Engineer: The target is a bacterial DUF4258 domain-containing protein, and the binder is a small helical protein.
Target sequence: MAEVLPLNPSPEDMARHVNRLAEDSKNVVITHHARDRMGERRITSRHLMTCLRKGRVIEGPYKAVNGDWRCTMVRAVSGMDITAAIAVNFEDDLIVVTVF
Starting binder sequence: SLEEIIKKVFKKVKKFLEKLPPEEREKIKKKAKKLQKELEKLIKKKGLSEEDEEEILLYAFFGFKKIGKNIPDKELRREFVRLVAKALGFEVN

A model of the two together, with the target as the first chain:
Amino acid sequence: MAEVLPLNPSPEDMARHVNRLAEDSKNVVITHHARDRMGERRITSRHLMTCLRKGRVIEGPYKAVNGDWRCTMVRAVSGMDITAAIAVNFEDDLIVVTVF
Amino acid sequence: SLEEIIKKVFKKVKKFLEKLPPEEREKIKKKAKKLQKELEKLIKKKGLSEEDEEEILLYAFFGFKKIGKNIPDKELRREFVRLVAKALGFEVN
């Protein structure tokens, strides 16, 4: 537990947390739904990873009913706005719930 | 189907437990049975939307992740979480 998300994270706190976790692609889990949406929108894994690593939080953070934190990340990549809804806990996984 | 996915996850978890010491195995079995009952109730609801099914898959994932905290070995715990994610149809690296 070298790094901990603050108890009441700001959008900037959450962005730093997500950016840090995304540096290791092994921390990223993509739901079936998100993968389908990526195909529909022609969003590659490279586009998604850039959004997670360098993006900002535009919605949230808020705590969901499952106890996880939720937020929406955005980054302009290769002439597209990449927007991703993320579920995360304090430790080690980013779950990409969907993309827009 | 959602029911088939959930059955597959529990089958793979049961097999994974063989890697654990007996004390850890029994603790995980108890928690997994509780999660299974919760999931069975959610799956039995009629008129589930695609959104409902996705939230049920997330519920399962986070449920197993919480159960996995009972695996002291960090490497085995990571393997467990990845096994569950893959069984749920989630993509892992």
């Amino acid at each position: 537990m070298a790094e901990v998300l603050p108890l009441n994270p700001s959008p900037e706190d959450m962005a730093r947390h997500v950016n840090r976790l995304a540096e290791d692609s092994k921390n990223v889990v993509i739901t079936h739904h998100a993968r389908d949406r990526m195909g529909e929108r022609r969003i590659t894994s490279r586009h998604l990873m850039t959004c997670l690593r360098k993006g900002r939080v535009i919605e949230g953070p808020y705590k969901a009913v499952n106890g996880d934190w939720r937020c929406t990340m955005v980054r302009a990549v290769s002439g597209m706005d990449i927007t991703a809804a993320i579920a995360v806990n304090f430790e080690d996984d980013l779950i990409v719930v969907t993309v827009f | 189907s959602l029911e088939e996915i959930i059955k597959k996850v529990f089958k793979k978890v049961k097999k994974f437990l063989e890697k654990l010491p007996p004390e850890e195995r029994e603790k995980i079995k108890k928690k997994a049975k509780k999660l299974q009952k919760e999931l069975e109730k959610l799956i039995k609801k009629k008129g589930l939307s695609e959104e409902d099914e996705e939230e049920i898959l997330l519920y399962a994932f986070f449920g197993f992740k919480k159960i996995g905290k009972n695996i002291p070995d960090k490497e085995l715990r990571r393997e467990f979480v990845r096994l569950v994610a893959k069984a749920l149809g989630f993509e892992v690296n």
No binder discussed here has been made or tested; structures and binding effects alike are computed predictions. The first variant carries two edits on the binder's helix 3, Glu54 to Gln and Glu55 to Ser. How does the pair look for binding?

Analyst: Poor; binding is predicted to deteriorate. In the starting design, binder Glu54 packs against target His33, and Gln54 still does. Glu55 forms a salt bridge with target Arg70, whereas Ser55 only grazes Arg70 and Asn66. The lost charge pairing is a likely reason, though the two edits aren't separated. The starting design remains the running best.

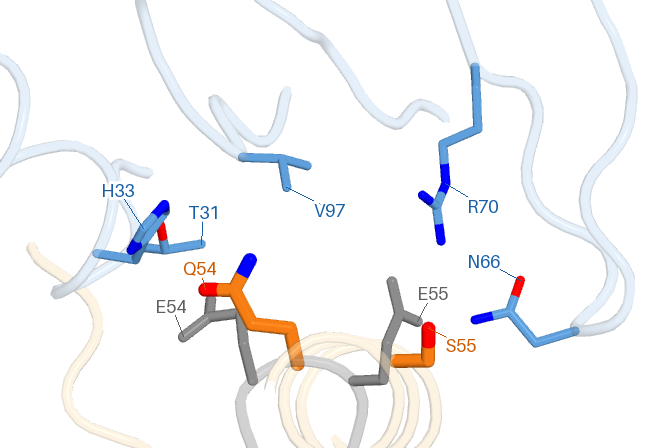
Binder edits Glu54 to Gln and Glu55 to Ser near target His33, Asn66 and Arg70, with the old side chains gray, the new ones orange and the target's residues blue. These views use one predicted model apiece and draw its polar contacts as dashes; some don't hold up in repeat predictions, and the text doesn't count them.

Engineer: Keep Glu55, then, and make a single edit, Glu54 to Lys. What does that do to affinity for the target?

Analyst: It lowers it, according to the predictions. Lys54 still packs on target His33 and even gains a hydrogen bond to it, so the contact list alone doesn't explain the loss. The edit does reverse the side chain's charge, and a positive group may suit this spot poorly, since histidine can itself carry positive charge. The starting design stays in place.

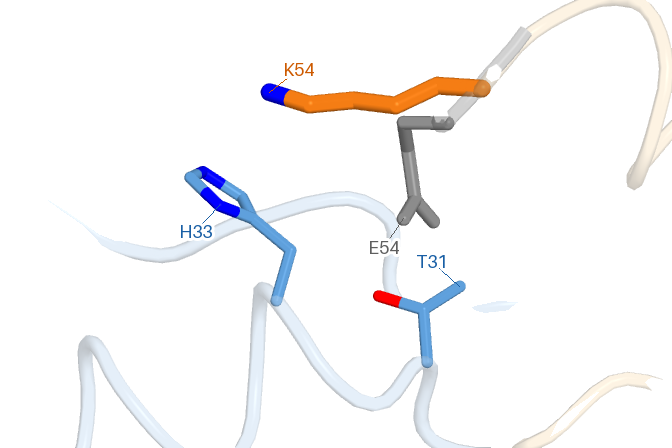
Binder edit Glu54 to Lys beside target Thr31 and His33.

Engineer: Further along helix 3, Phe61 packs on target Ile95. Is the Phe61 to Tyr variant predicted to be the better binder here?

Analyst: Yes, predicted better, and by a large margin. Tyr61 keeps the packing on Ile95 and adds a hydrogen bond to target Asp93. Tyrosine is an aromatic ring with a polar hydroxyl, so it probably serves both the greasy and the acidic neighbor. Tyr61 is carried forward in the new running best.

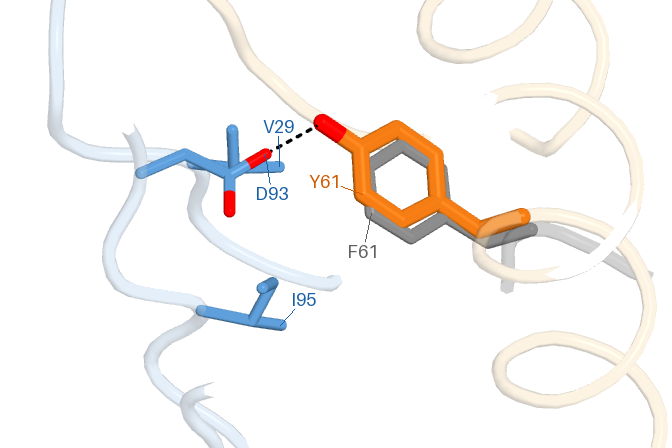
Binder edit Phe61 to Tyr near target Val29, Asp93 and Ile95.

Engineer: With Tyr61 in place, the next variant combines Gly63 to Ser on helix 3 with Glu91 to Gln in the loop near the binder's end. How does it look for binding?

Analyst: Unremarkable, with predicted binding unchanged. Neither Gly63 nor Ser63 holds a steady target contact. Glu91 pairs with target Ile30 backbone to backbone and forms a salt bridge with target Arg35. Gln91 keeps the backbone bond and swaps the salt bridge for a hydrogen bond and packing on Arg35. That polar replacement may be enough to compensate. Neither edit is kept.

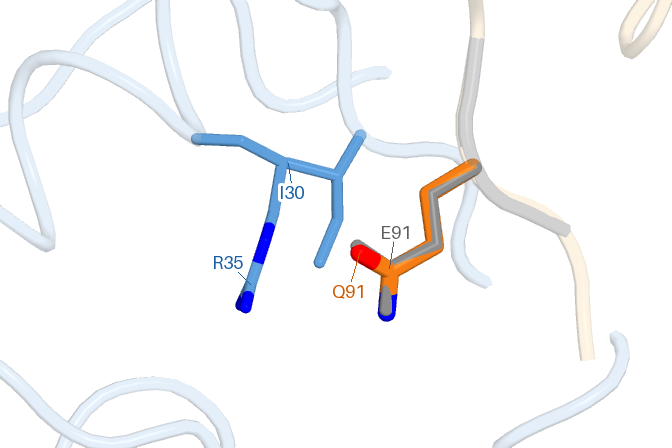
Binder edit Glu91 to Gln near target Ile30 and Arg35.

Engineer: Next, Glu91 to Gln comes with Lys65 to Ala on helix 3. What does this variant do to affinity?

Analyst: It lowers it sharply, by prediction. Binder Lys65 forms salt bridges with target Asp92 and Asp93 and packs on target Phe90; Ala65 merely brushes Asn89 and Phe90. Gln91 again keeps its backbone bond to Ile30 and reaches Arg35. Losing a positive charge beside two acids is the likelier cause, but this variant can't prove it. The running best still has Lys65 and Glu91.

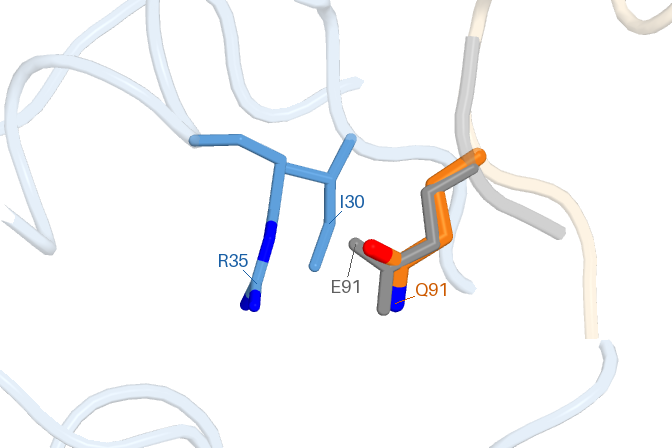
Binder edit Glu91 to Gln, from the variant that also has Lys65 to Ala, near target Ile30 and Arg35.

Engineer: Then take Glu91 to Gln by itself. Is that variant predicted to be the better binder?

Analyst: No, predicted comparable. The backbone bond to target Ile30 survives, and Gln91 packs on Arg35 where Glu91 had its salt bridge. Since that backbone bond doesn't depend on the side chain's charge, it may be what steadies this position. Glu91 stays in the running best.

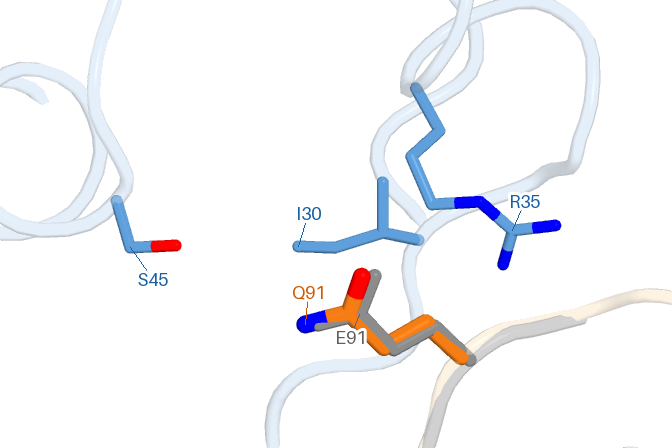
Binder edit Glu91 to Gln, made alone, near target Ile30, Arg35 and Ser45.

Engineer: Now Glu91 to Gln is paired with Leu42 to Arg, on helix 2. How does this one look for binding?

Analyst: Promising: binding is predicted to improve. Gln91 keeps its bond to Ile30 and hydrogen-bonds to Arg35, but neither Leu42 nor Arg42 has a steady target contact. Gln91 alone changes little, so Arg42 or the combination seems to matter, and the contacts don't show how. Both edits join Tyr61 in the running best.

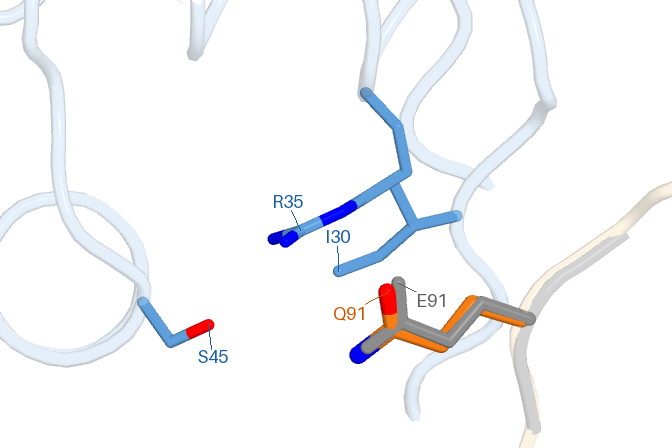
Binder edit Glu91 to Gln, from the variant that also has Leu42 to Arg, near target Ile30, Arg35 and Ser45.

Engineer: Back on helix 3, Leu57 has no steady target contact. What does Leu57 to Glu do to affinity?

Analyst: It lowers it, the model predicts, even though Glu57 gains a hydrogen bond to target His32 and packs on it. The contacts don't account for that. Perhaps a charged side chain is a poor substitute for a greasy one here, at a cost within the binder itself. Leu57 stays.

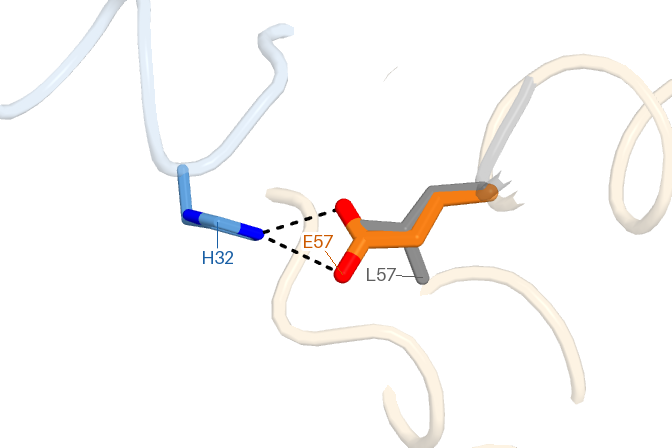
Binder edit Leu57 to Glu beside target His32.

Engineer: At the binder's last residue, Asn93 hydrogen-bonds to the backbone of target Ser25. Is the Asn93 to Gln variant predicted to be the better binder?

Analyst: No, predicted comparable. Gln93 loses that hydrogen bond but still packs on Ser25 and also touches target Lys26. The longer side chain's extra packing may offset the lost bond. The running best keeps Asn93.

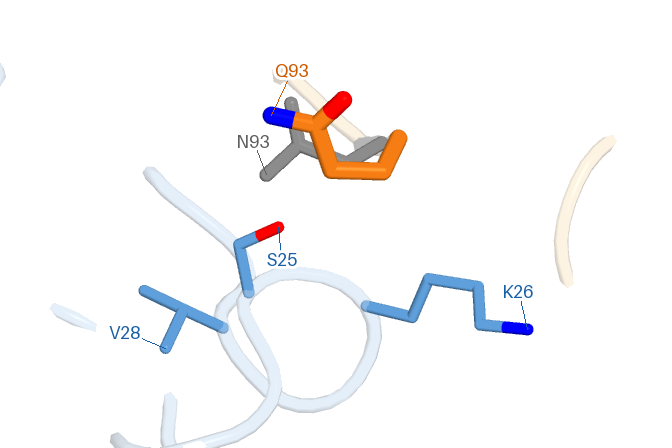
Binder edit Asn93 to Gln near target Ser25, Lys26 and Val28.

Engineer: What if Asn93 to Gln is combined with Lys65 to Ala? How does that look for binding?

Analyst: Poor; binding is predicted to deteriorate badly. Ala65 gives up the salt bridges to target Asp92 and Asp93 and barely meets Asn89. Gln93 behaves as it does alone, where it is neutral, so the missing lysine is the likelier culprit. Some new contacts by binder Phe62 and Glu54 evidently don't compensate. Neither edit is adopted.

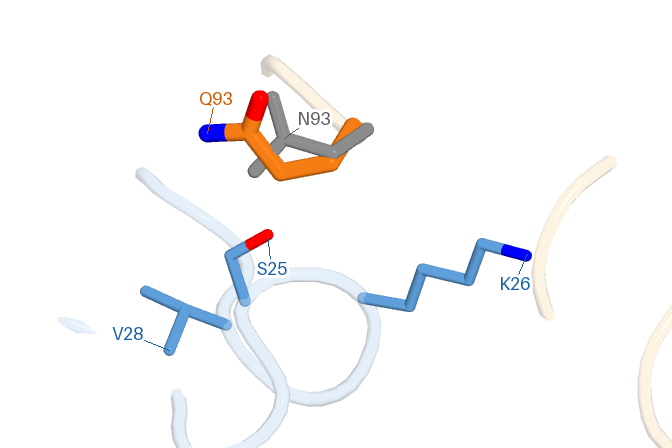
Binder edit Asn93 to Gln, from the variant that also has Lys65 to Ala, near target Ser25, Lys26 and Val28.

Engineer: Asn93 to Gln again, this time with Lys69 to Arg on helix 3. What does the pair do to affinity?

Analyst: It leaves it unchanged, by prediction. Binder Lys69 packs on target Phe90; Arg69 does the same and adds a salt bridge with target Glu91. Gln93 trades its hydrogen bond for packing on Ser25 and Lys26. The added salt bridge may be worth little here. The running best stands.

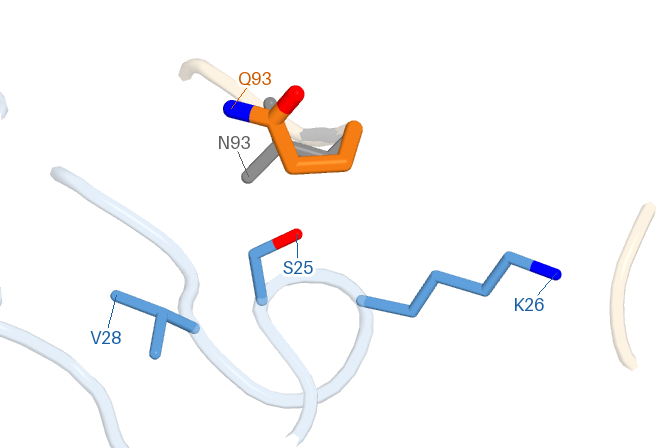
Binder edit Asn93 to Gln, from the variant that also has Lys69 to Arg, near target Ser25, Lys26 and Val28.

Engineer: Lys65 to Ala has only appeared in pairs so far. Is it predicted to be the better binder as a single edit?

Analyst: No, predicted far worse. With nothing else edited, Ala65 loses the salt bridges to target Asp92 and Asp93 and the packing on Phe90. Alanine is short and uncharged, so it probably can't replace what lysine offers those acids. Lys65 remains.

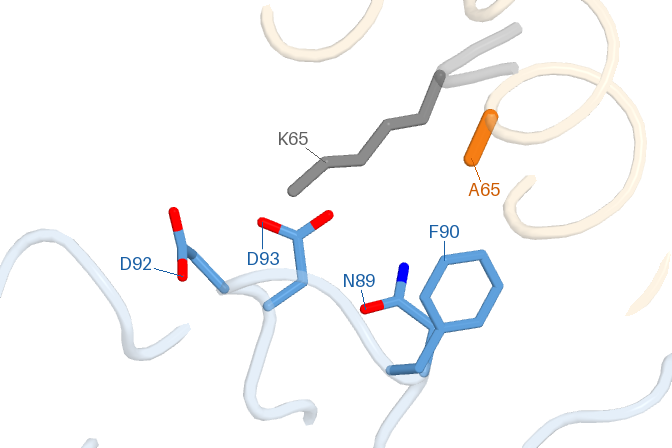
Binder edit Lys65 to Ala near target Asn89, Phe90, Asp92 and Asp93.

Engineer: The next variant has Asn93 to Gln plus Lys46 to His, in a loop. How does it look for binding?

Analyst: Unremarkable, with binding predicted to hold steady. Position 46 has no steady target contact with either residue, which probably explains its small influence. Gln93 again packs on target Ser25 and Lys26 without the hydrogen bond. Neither edit is taken up.

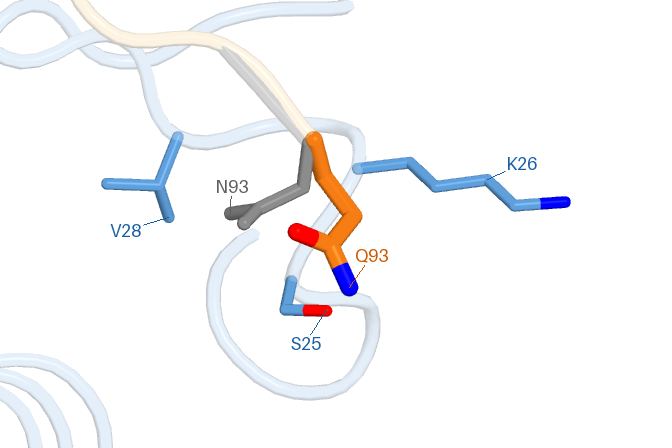
Binder edit Asn93 to Gln, from the variant that also has Lys46 to His, near target Ser25, Lys26 and Val28.

Engineer: Now Lys65 to Ala goes with Leu58 to Ile, also on helix 3. What does that do to affinity?

Analyst: It lowers it, by prediction. Leu58 packs on target Ile95, while Ile58 touches Thr31, Ile95 and Val97. Ala65 has no steady target contact, and its lost charge is again the probable problem. The drop is rated less severe than for Ala65 alone, so Ile58 may help a little, but it is never tried by itself. The running best is unchanged.

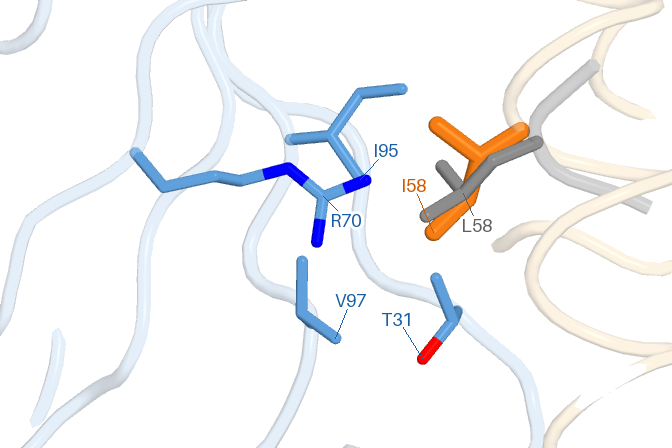
Binder edit Leu58 to Ile, from the variant that also has Lys65 to Ala, near target Thr31, Arg70, Ile95 and Val97.

Engineer: In the running best, Glu54 both packs on and hydrogen-bonds to target His33. Is the Glu54 to Asp variant predicted to be the better binder?

Analyst: No, predicted comparable. Asp54 still packs on His33 but loses the hydrogen bond, perhaps because its side chain is shorter. That bond seems to contribute little. Glu54 stays.

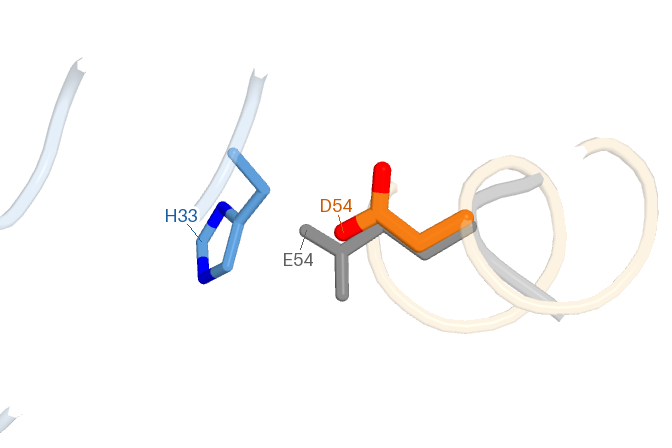
Binder edit Glu54 to Asp beside target His33.

Engineer: And Glu54 to Leu, with no charge at all? How does that look for binding?

Analyst: Unremarkable, with no predicted change in binding. Leu54 drops the hydrogen bond but packs on both target Thr31 and His33. Greasy contact may make up for the lost polar one. Glu54 is still the residue carried forward.

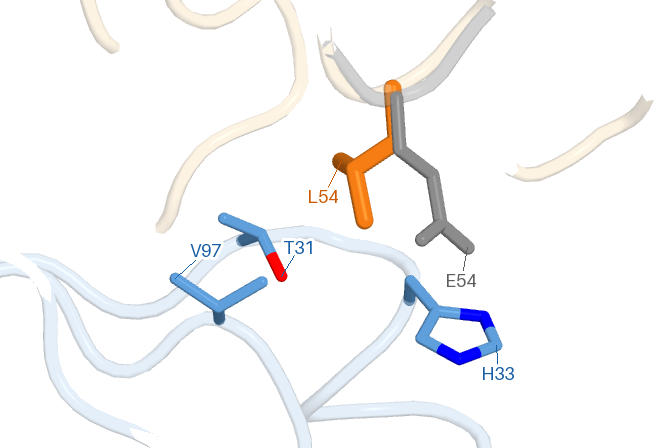
Binder edit Glu54 to Leu near target Thr31, His33 and Val97.

Engineer: Next, Glu54 to Thr is joined by Arg78 to Asp on helix 4. What does this variant do to affinity?

Analyst: It leaves it unchanged, the predictions say. Thr54 packs on target Thr31 instead of His33, which binder Glu50 now touches. Arg78 sits near target Lys26, like charge facing like; Asp78 removes that clash but makes no steady contact of its own. That may be why little is gained, though the pair hides any separate effects. Neither edit is kept.

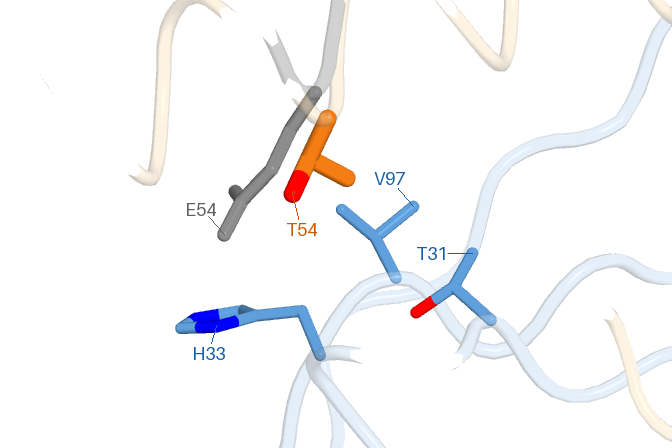
Binder edit Glu54 to Thr, from the variant that also has Arg78 to Asp, near target Thr31, His33 and Val97.

Engineer: Finally, Lys69 to Arg without a partner. Is it predicted to be the better binder?

Analyst: No, predicted comparable. Arg69 retains the packing on target Phe90 and gains a salt bridge with target Glu91, as it does in the pair. Both residues are long and positively charged, so the swap is probably too conservative to matter much. Lys69 stays.

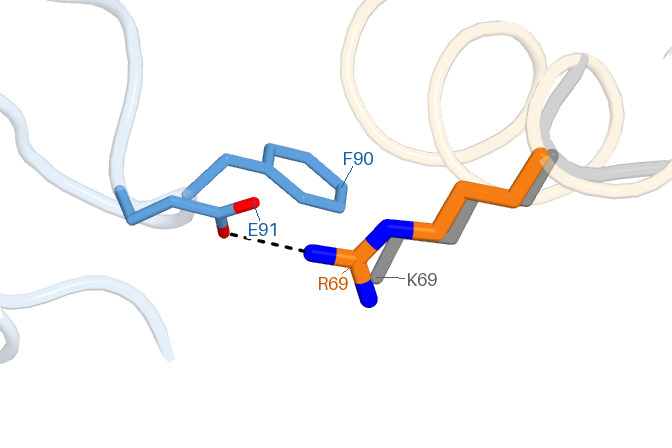
Binder edit Lys69 to Arg near target Phe90 and Glu91.

Engineer: So which design comes out on top overall?

Analyst: The one with Leu42 to Arg, Phe61 to Tyr and Glu91 to Gln, predicted to bind far better than the starting design.
Final binder sequence: SLEEIIKKVFKKVKKFLEKLPPEEREKIKKKAKKLQKELEKRIKKKGLSEEDEEEILLYAYFGFKKIGKNIPDKELRREFVRLVAKALGFQVN

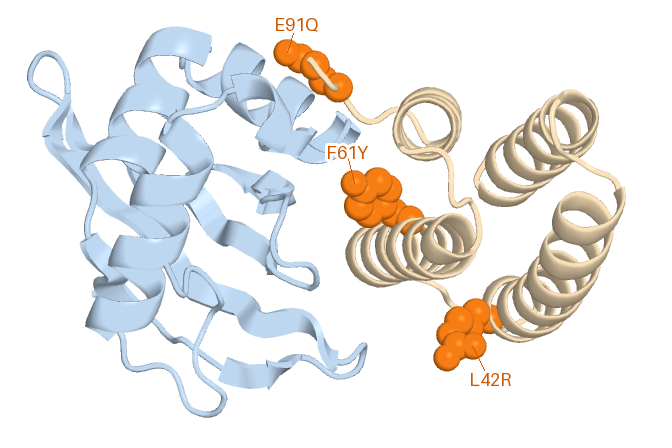
The whole final complex, with the target pale blue, the binder pale orange and the side chains that differ from the start shown as orange spheres.

Engineer: What does this target want from a binder?

Analyst: The predictions favor a helix 3 that offers both greasy and charged side chains. At position 61, they prefer an aromatic ring with a hydroxyl, meeting target Ile95 and Asp93. At 65, they want a long, positive side chain for Asp92 and Asp93; alanine is worse every time it appears. An acid at 55 can pair with target Arg70, though its loss is only seen alongside an edit at 54.

Position 54 tolerates acidic or greasy residues, and apparently threonine, but lysine is best avoided. Leucine suits 57 better than glutamate. Lysine and arginine are interchangeable at 69. In the end loop, Glu or Gln serves at 91 and Asn or Gln at 93. Arg42 accompanies a gain, but its own effect is untested. A new contact is no guarantee, either: Lys54 and Glu57 each add a hydrogen bond and are still predicted to bind worse.